Nanobody substitutions against the archaeal UPF0201 protein C4K48_12095

The target, C4K48_12095 or possibly one domain of it: MEITIRCPVHPTEDTERVKKAVETHLGDIPLGIVKHDQILEMTSTDTDRDRLSLVKQAIHEKRILAAVRTRLLKNFNDLEYTTSIHLDKQAAFVGKFRLIDNDDENPPLGSIEIHLLFTSVPLFREFLDWFCPRTKDGKVIS

The starting binder, a nanobody of 114 residues: QVQLVESGGGLVQAEGSLRLSCLVSGDDFDEFLIGWYRQAPGKQREFVARIDDEDGTDYADSVRGRFTISKDNSKKTLYLQMGSLQPEDTAVYYCRLIFYTDYWGQGTQVTVSS

This is the structural model for those sequences.
């Protein structure tokens, strides 16, 4: 699998503060800065799912496994094997984890974007079972 | 082994309706995604609608609001209710089930005349 982290840096934002916001949820990862269409963007690419271990821990502690699983399934392109979730960048500035799970929500300063690419649908299923397993009555089931 | 058999295709006039069925048969399978895909002559196969393992539904933008996917687990049957049909909906419609591998049905022809 391939993991791409992206987070826009608005011209009015402090780059180091945005970096710390990303690191709040993803830890000390190699972040590059690129310019795309007049917008600066922090980005990182990795193939190791353990880069998402802090996010996984946060979704389990917040008991939002079903919401995250639903979002990954809704965003899943099963012919291209891609999906994504977005985390609230403003919440990350104050150390809070918040999933953006409403299609109509479009934060003006952008979000922390986690883009996933798989080589097959079974591998996406294996990832879901690891990252955000199914639940019943708030408890993980298999 | 799993087998998928589509039925319910045919010729219909524009603005008409059809209901497709997909009978799933076989031993000891677990579904992850099940859905409908279509292929028009000279085009690539495209997504139409699916149901995931949380019973959430998703639709291609071109059919949203006109088509409804559903399933009846007691009959092991997936349905596609197609309404407000247009000539652009003319295609072979395929049922697909995914768990460890991809299973595809043989397809059923839908032809929408103007």
């Amino acid at each position: 699998m391939e993991i791409t982290i992206r987070c826009p840096v608005h011209p009015t934002e402090d780059t180091e503060r945005v970096k710390k916001a990303v690191e709040t949820h993803l830890g000390d990862i190699p972040l590059g800065i690129v310019k795309h269409d007049q917008i600066l963007e922090m980005t990182s690419t990795d193939t190791d799912r353990d880069r998402l271990s802090l996010v996984k821990q946060a979704i389990h502690e917040k008991r939002i496994l079903a919401a995250v699983r639903t979002r990954l399934l809704k965003n899943f392109n099963d012919l291209e094997y891609t999906t994504s979730i977005h985390l609230d960048k403003q919440a990350a500035f104050v150390g809070k984890f918040r999933l953006i799970d409403n299609d109509d929500e479009n934060p003006p300063l952008g979000s922390i974007e986690i883009h996933l690419l798989f080589t097959s649908v079974p591998l996406f299923r294996e990832f879901l079972d690891w990252f955000c397993p199914r639940t019943k009555d708030g408890k993980v089931i298999s | 082994q799993v087998q998928l058999v589509e039925s319910g295709g045919g010729l219909v006039q524009a603005e008409g309706s059809l209901r497709l069925s997909c009978l799933v048969s076989g031993d000891d399978f677990d579904e992850f995604l099940i859905g409908w895909y279509r292929q028009a002559p000279g085009k690539q196969r495209e997504f139409v609608a699916r149901i995931d393992d949380e019973d959430g539904t998703d639709y291609a933008d071109s059919v949203r609001g006109r088509f409804t996917i559903s399933k009846d687990n007691s009959k092991k049957t997936l349905y596609l209710q197609m309404g407000s049909l247009q000539p652009e909906d003319t295609a072979v419609y395929y049922c697909r089930l995914i768990f460890y591998t991809d299973y595809w049905g043989q397809g059923t022809q839908v032809t929408v005349s103007s």

The site was mostly helical. A hydrophobic patch, formed by target Leu73, Phe76, Val121, Phe124 and Leu128, met binder Phe32, Leu33 and Ile98. Charged residues surrounded it: target Asp78 paired with binder Arg50 and Arg96, while target Arg69, Arg125 and Arg134 met acidic side chains from the binder's CDR1 and CDR2 loops. Every structure and binding outcome here was computed rather than measured.

1. With Ile98Gln introduced in CDR3, the predicted verdict for binding was severe impairment. Binder Ile98 had rested against target Val121, and the variant could not be placed reliably on the target. A polar amide probably suited this hydrophobic spot poorly. The starting design remained the current lead.

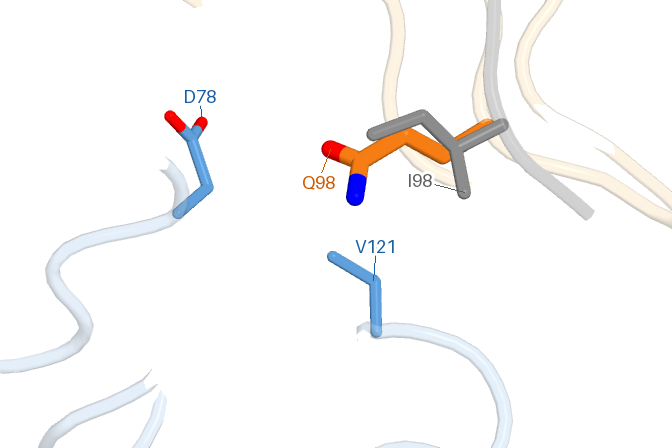
Ile98Gln is overlaid on the earlier pose near target Asp78 and Val121, with the old side chain gray, the new one orange and target residues blue. Throughout, dashed lines are the polar contacts of just the one model drawn; some don't hold up in repeat predictions, and the text doesn't count them.

2. The variant with Glu54Tyr and Phe99Ser was predicted to be affinity-enhancing. In CDR2, binder Tyr54 gave up the glutamate's salt bridges to target Arg69 and Arg134, but still lay against both, reached target Ala66 and hydrogen-bonded to target Thr135. In CDR3, Ser99 made a backbone hydrogen bond to target Arg125, which the phenylalanine had only grazed. Either substitution could have supplied the gain, and both were carried forward.

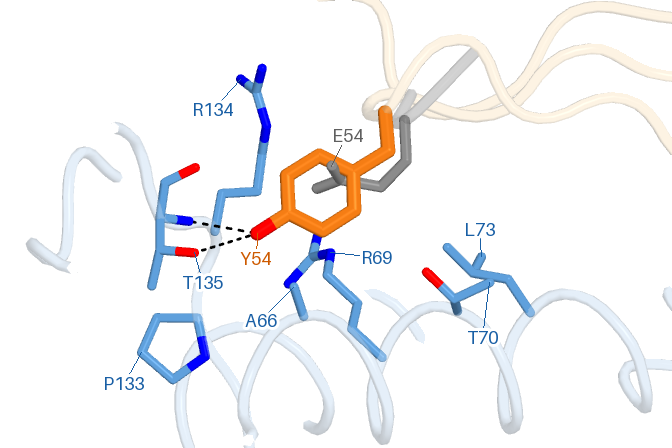
Glu54Tyr is shown with target Ala66, Arg69, Arg134 and Thr135.

3. In silico, Phe32Tyr with Arg96Lys sharply lowered affinity for the target. Binder Phe32 had nestled among target Leu73, Val121, Phe124, Arg125 and Leu128, while binder Arg96 held both the side chain and backbone of target Asp78. No dependable binding arrangement emerged. A hydroxyl among nonpolar groups, lysine's more limited hydrogen bonding, or both may have been responsible.

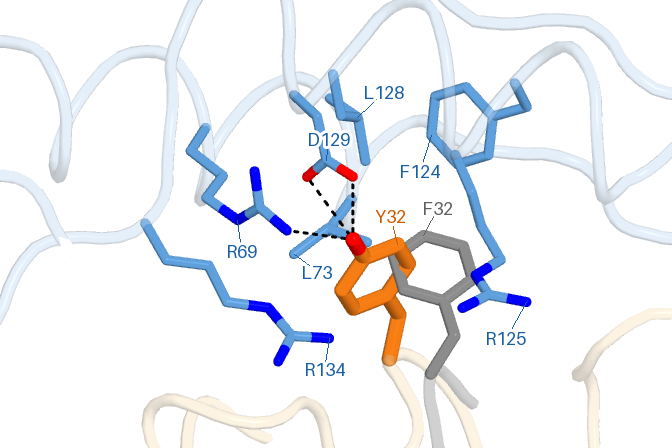
Phe32Tyr is shown among target Leu73, Phe124, Arg125 and Leu128.

4. When Tyr54Arg and Ser99Tyr were introduced, the prediction was much weaker binding. The replaced residues had hydrogen-bonded to target Thr135 and Arg125, respectively, and the variant's placement was too uncertain to assign new contacts. Target Arg69 and Arg134 may have repelled the added arginine, or the tyrosine may have crowded CDR3.

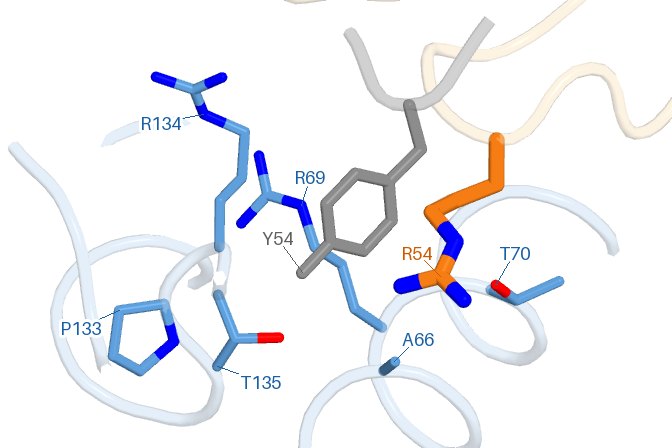
Tyr54Arg is shown near target Arg69, Arg134 and Thr135.

5. Asp53Glu was classed as affinity-enhancing in the model and joined the current lead. Binder Glu53 kept the salt bridge to target Arg69 and the contact with target Arg134, and also touched target Leu73. Its extra methylene plausibly added reach without sacrificing charge. Binder Tyr54 also gained target Leu73, while losing its packing with target Ala66 and Arg134 and its bond to the backbone of target Thr135.

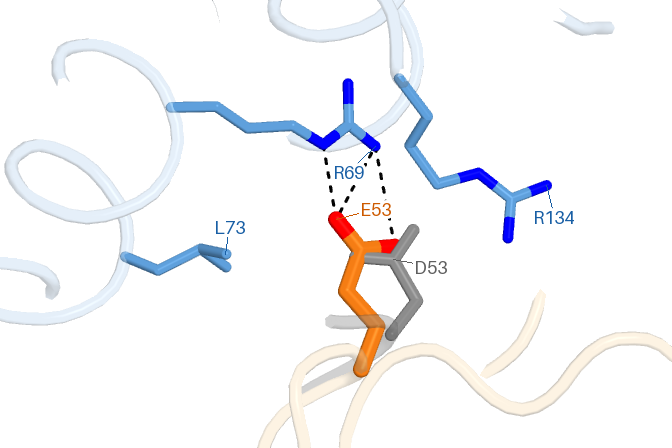
Asp53Glu is shown with target Arg69, Leu73 and Arg134.

6. In silico, Tyr100Ser left affinity about the same. The CDR3 tyrosine had leaned on target Arg125 and hydrogen-bonded to target Asp129, whereas serine merely brushed target Pro122 and Arg125. The tyrosine's contacts apparently contributed little net benefit, though it stayed in the current lead.

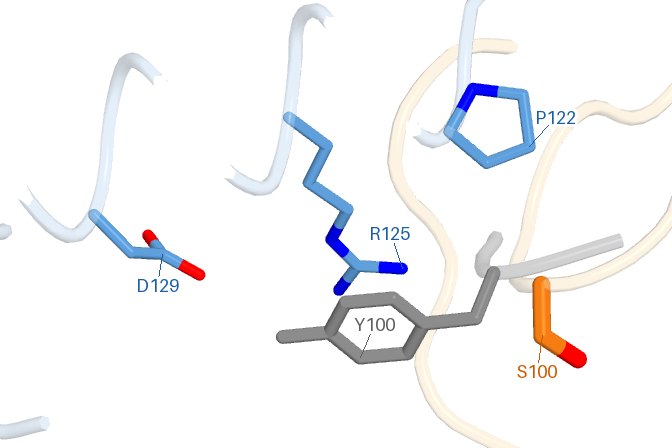
Tyr100Ser is shown with target Pro122, Arg125 and Asp129.

7. With Arg96Leu introduced in CDR3, the computed verdict was severe impairment. Leucine could form neither the salt bridge to target Asp78 nor the hydrogen bond to its backbone, and scarcely reached it. Binder Tyr37 and Tyr54 also lost contact with target Leu79 and Leu73, respectively. This single substitution suggested that the arginine–aspartate pair anchored the interface.

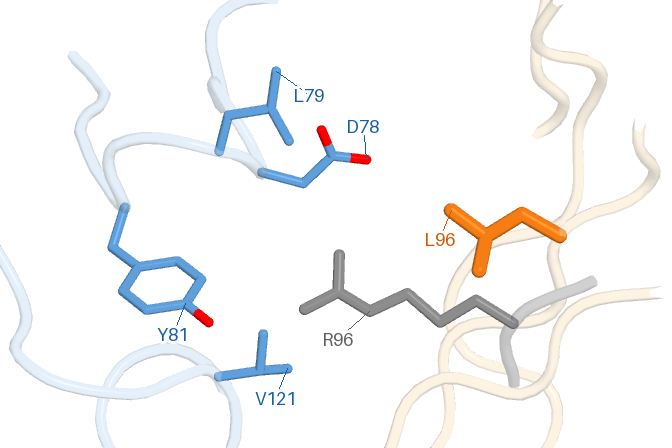
Arg96Leu is shown near target Asp78, Leu79 and Tyr81.

8. The variant with Glu31Phe and Ile98Ala was predicted to be affinity-enhancing, and both substitutions were kept. In CDR1, Glu31 had hardly met target Arg125, and Phe31 found no lasting partner. Binder Ala98 still touched target Val121, now joined by binder Leu33, while binder Asp102 reached target Pro122. The smaller alanine may have let its neighbors settle closer, but this step did not separate the two effects.

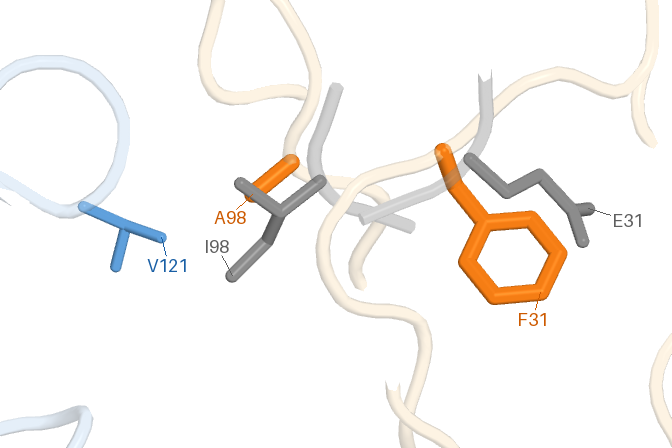
Glu31Phe and Ile98Ala are shown with target Val121.

9. In silico, Phe32Ser with Asp102Asn greatly lowered affinity. Binder Phe32 had covered much of the hydrophobic patch, and Asp102 in CDR3 had touched target Pro122. The variant yielded no trustworthy complex. A small polar serine would probably leave the patch unfilled, although removing the aspartate's charge may also have mattered.

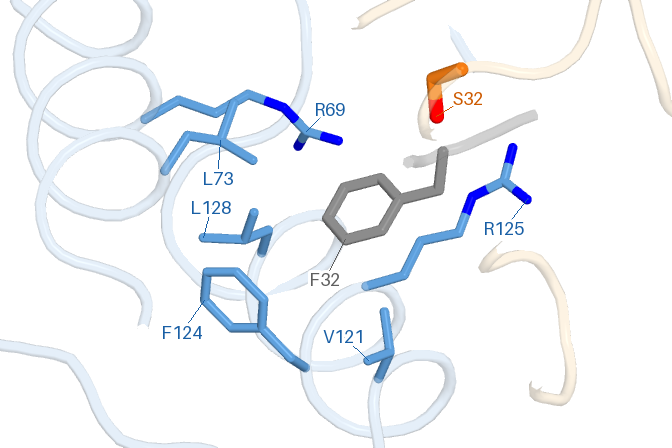
Phe32Ser is overlaid on the earlier pose among target Leu73, Val121, Phe124 and Leu128.

10. When Phe32Leu and Ala98Leu were introduced, the prediction was weaker binding. Binder Leu32 retained target Phe124, Arg125 and Leu128 but lost target Leu73 and Val121. Binder Leu98 still met target Val121, while binder Leu33 no longer did. Both substitutions preserved hydrophobicity, so the likely problem was shape or bulk at one or both positions.

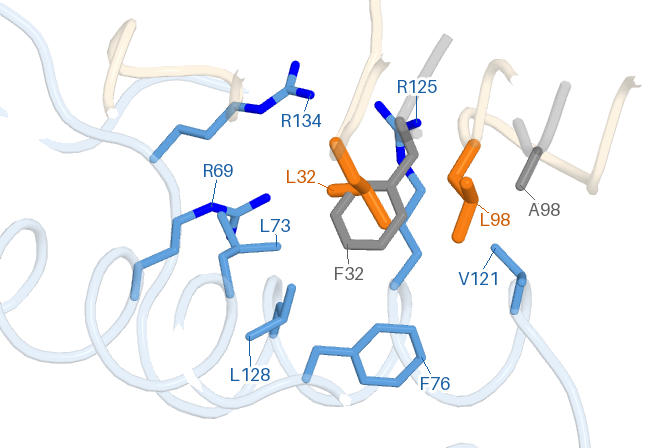
Phe32Leu and Ala98Leu are shown with target Leu73, Val121, Arg125 and Leu128.

11. Asp58Gln was classed as affinity-preserving in the model and was not adopted. The CDR2 aspartate had no consistent contact with the target, and glutamine only skimmed target Lys74. This position seemed too peripheral for the exchange to matter.

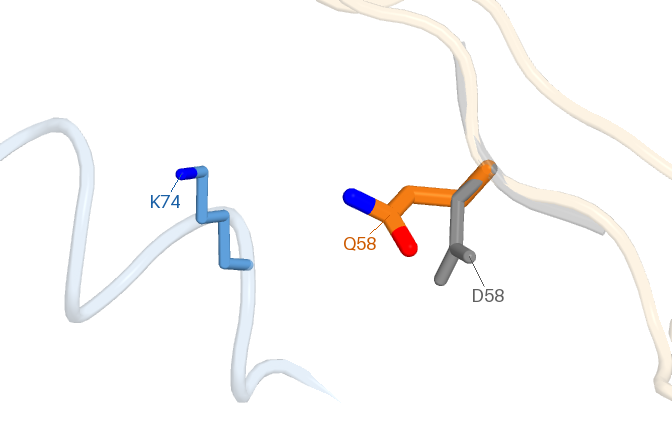
Asp58Gln is shown beside target Lys74.

12. In silico, Arg50Ser with Arg96Asn lowered affinity steeply. Both binder arginines had formed salt bridges with target Asp78, and Arg50 in CDR2 had also hydrogen-bonded to the backbone of target Leu73 and Phe76. The variant had no reliable position on the target, presumably because short, neutral side chains could not rebuild that network.

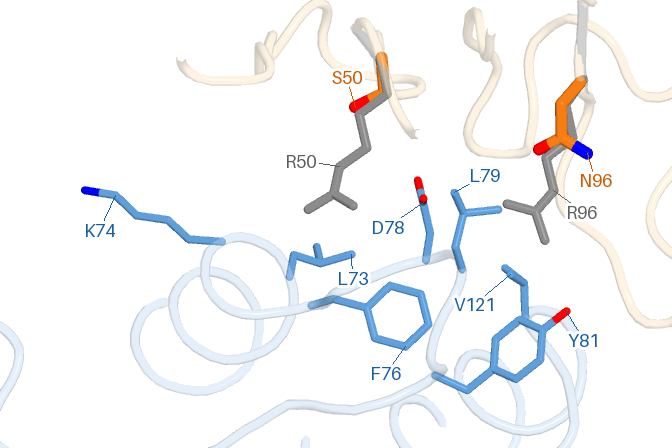
Arg50Ser and Arg96Asn are overlaid on the earlier pose near target Leu73, Phe76 and Asp78.

13. With Asp52Tyr introduced in CDR2, the predicted verdict was severe impairment. The aspartate had only grazed target Leu73, whereas tyrosine pressed against target Leu73 and Lys74. However, binder Tyr54 lost target Arg69 and Leu73, and binder Leu33 lost target Val121. The bulky ring appeared to gain its contacts by displacing more useful ones.

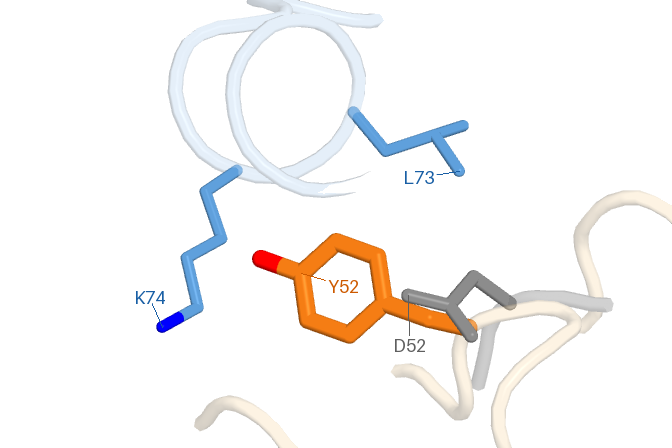
Asp52Tyr is shown with target Leu73 and Lys74.

14. Leu33Tyr was predicted to be strongly affinity-lowering. This CDR1 residue kept its contact with target Val121 but exchanged target Phe76 for target Asp78, and binder Trp104 lost touch with target Leu79. The larger, more polar ring probably fitted the patch poorly and may have crowded the charged network beside it.

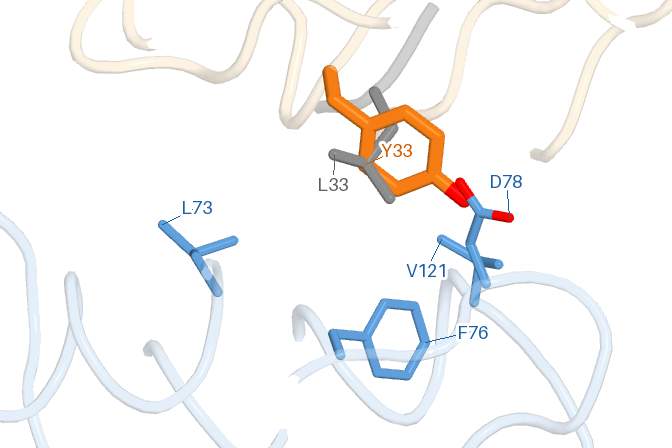
Leu33Tyr is shown among target Leu73, Phe76, Asp78 and Val121.

15. In silico, Arg50Gly with Arg96Tyr greatly reduced affinity, and no credible binding arrangement was found. As in step 12, both positive partners of target Asp78 were removed. Aromatic bulk at binder position 96 apparently could not compensate, though the separate cost of losing binder Arg50 remained unknown.

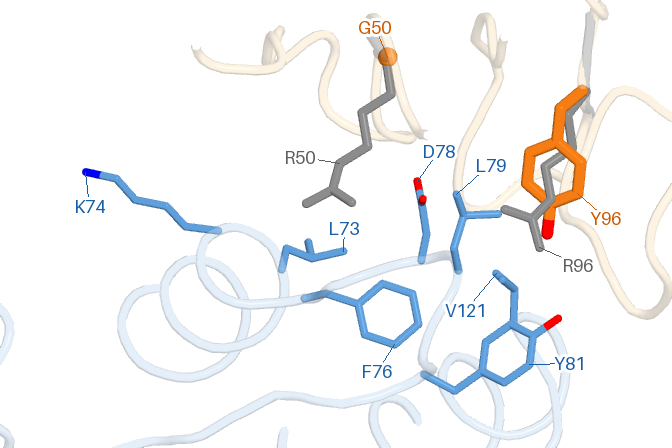
Arg50Gly and Arg96Tyr are overlaid on the earlier pose near target Leu73, Phe76 and Asp78.

16. When Asp52Glu was introduced, the computed verdict was essentially no change, and the current lead kept its aspartate. Both side chains made only glancing contact with target Leu73. Together with step 13, this suggested room for a slightly longer acid but not for a large ring.

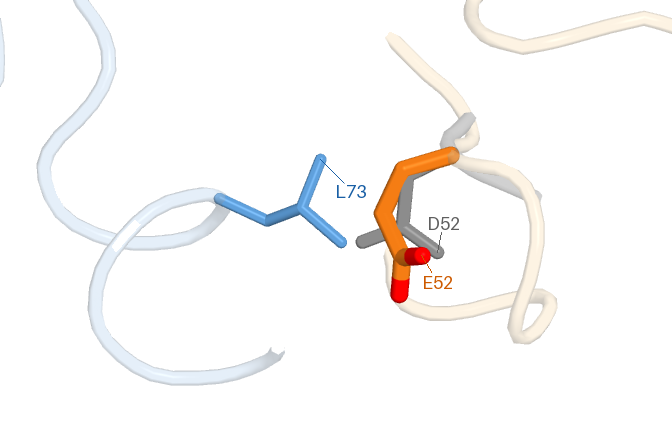
Asp52Glu is shown beside target Leu73.

17. Phe32Met was predicted to be affinity-enhancing and was adopted. Binder Met32 held on to target Leu73, Phe124, Arg125 and Leu128, although both it and binder Leu33 lost target Val121. Target Arg134 gained a salt bridge from binder Asp30 and a hydrogen bond from the backbone of binder Phe31, while binder Glu53 packed against target Arg69. Flexible, unbranched methionine may have filled the patch while letting CDR1 make these polar contacts.

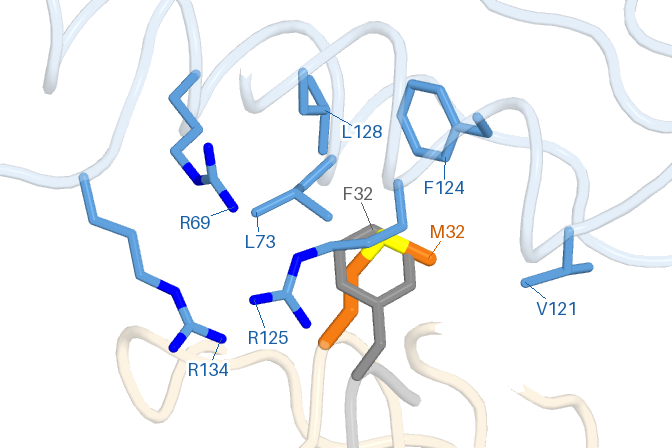
Phe32Met is shown among target Leu73, Phe124, Arg125, Leu128 and Arg134.

The best design overall came from step 17 and carried Glu31Phe, Phe32Met, Asp53Glu, Glu54Tyr, Ile98Ala and Phe99Ser. Its interface was modelled with confidence, and it was predicted to bind far better than the starting design.

Its sequence: QVQLVESGGGLVQAEGSLRLSCLVSGDDFDFMLIGWYRQAPGKQREFVARIDEYDGTDYADSVRGRFTISKDNSKKTLYLQMGSLQPEDTAVYYCRLASYTDYWGQGTQVTVSS

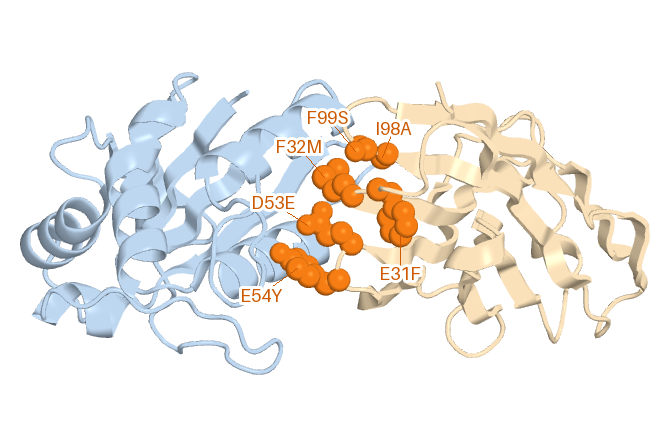
The whole final complex is shown with the target pale blue, the binder pale orange and the side chains that differ from the start as orange spheres.

Taken together, the predictions favored arginines at binder positions 50 and 96 to hold target Asp78, alongside a hydrogen bond from framework Tyr37. The evidence was most direct for binder Arg96. Over the hydrophobic patch they favored nonpolar side chains of suitable shape: methionine over phenylalanine at binder position 32, leucine at 33 and alanine at 98, although the alanine was never tested alone. Toward target Arg69, Leu73 and Arg134 they favored glutamate at binder position 53, with binder Asp30 supplying another acid. Binder Tyr54 and Ser99 were favored as a pair.

The predictions argued against stripping target Asp78 of its positive partners, placing polar side chains on the hydrophobic patch, or putting a bulky ring at binder position 33 or 52. They were largely indifferent to the substitutions tried at binder positions 58 and 100.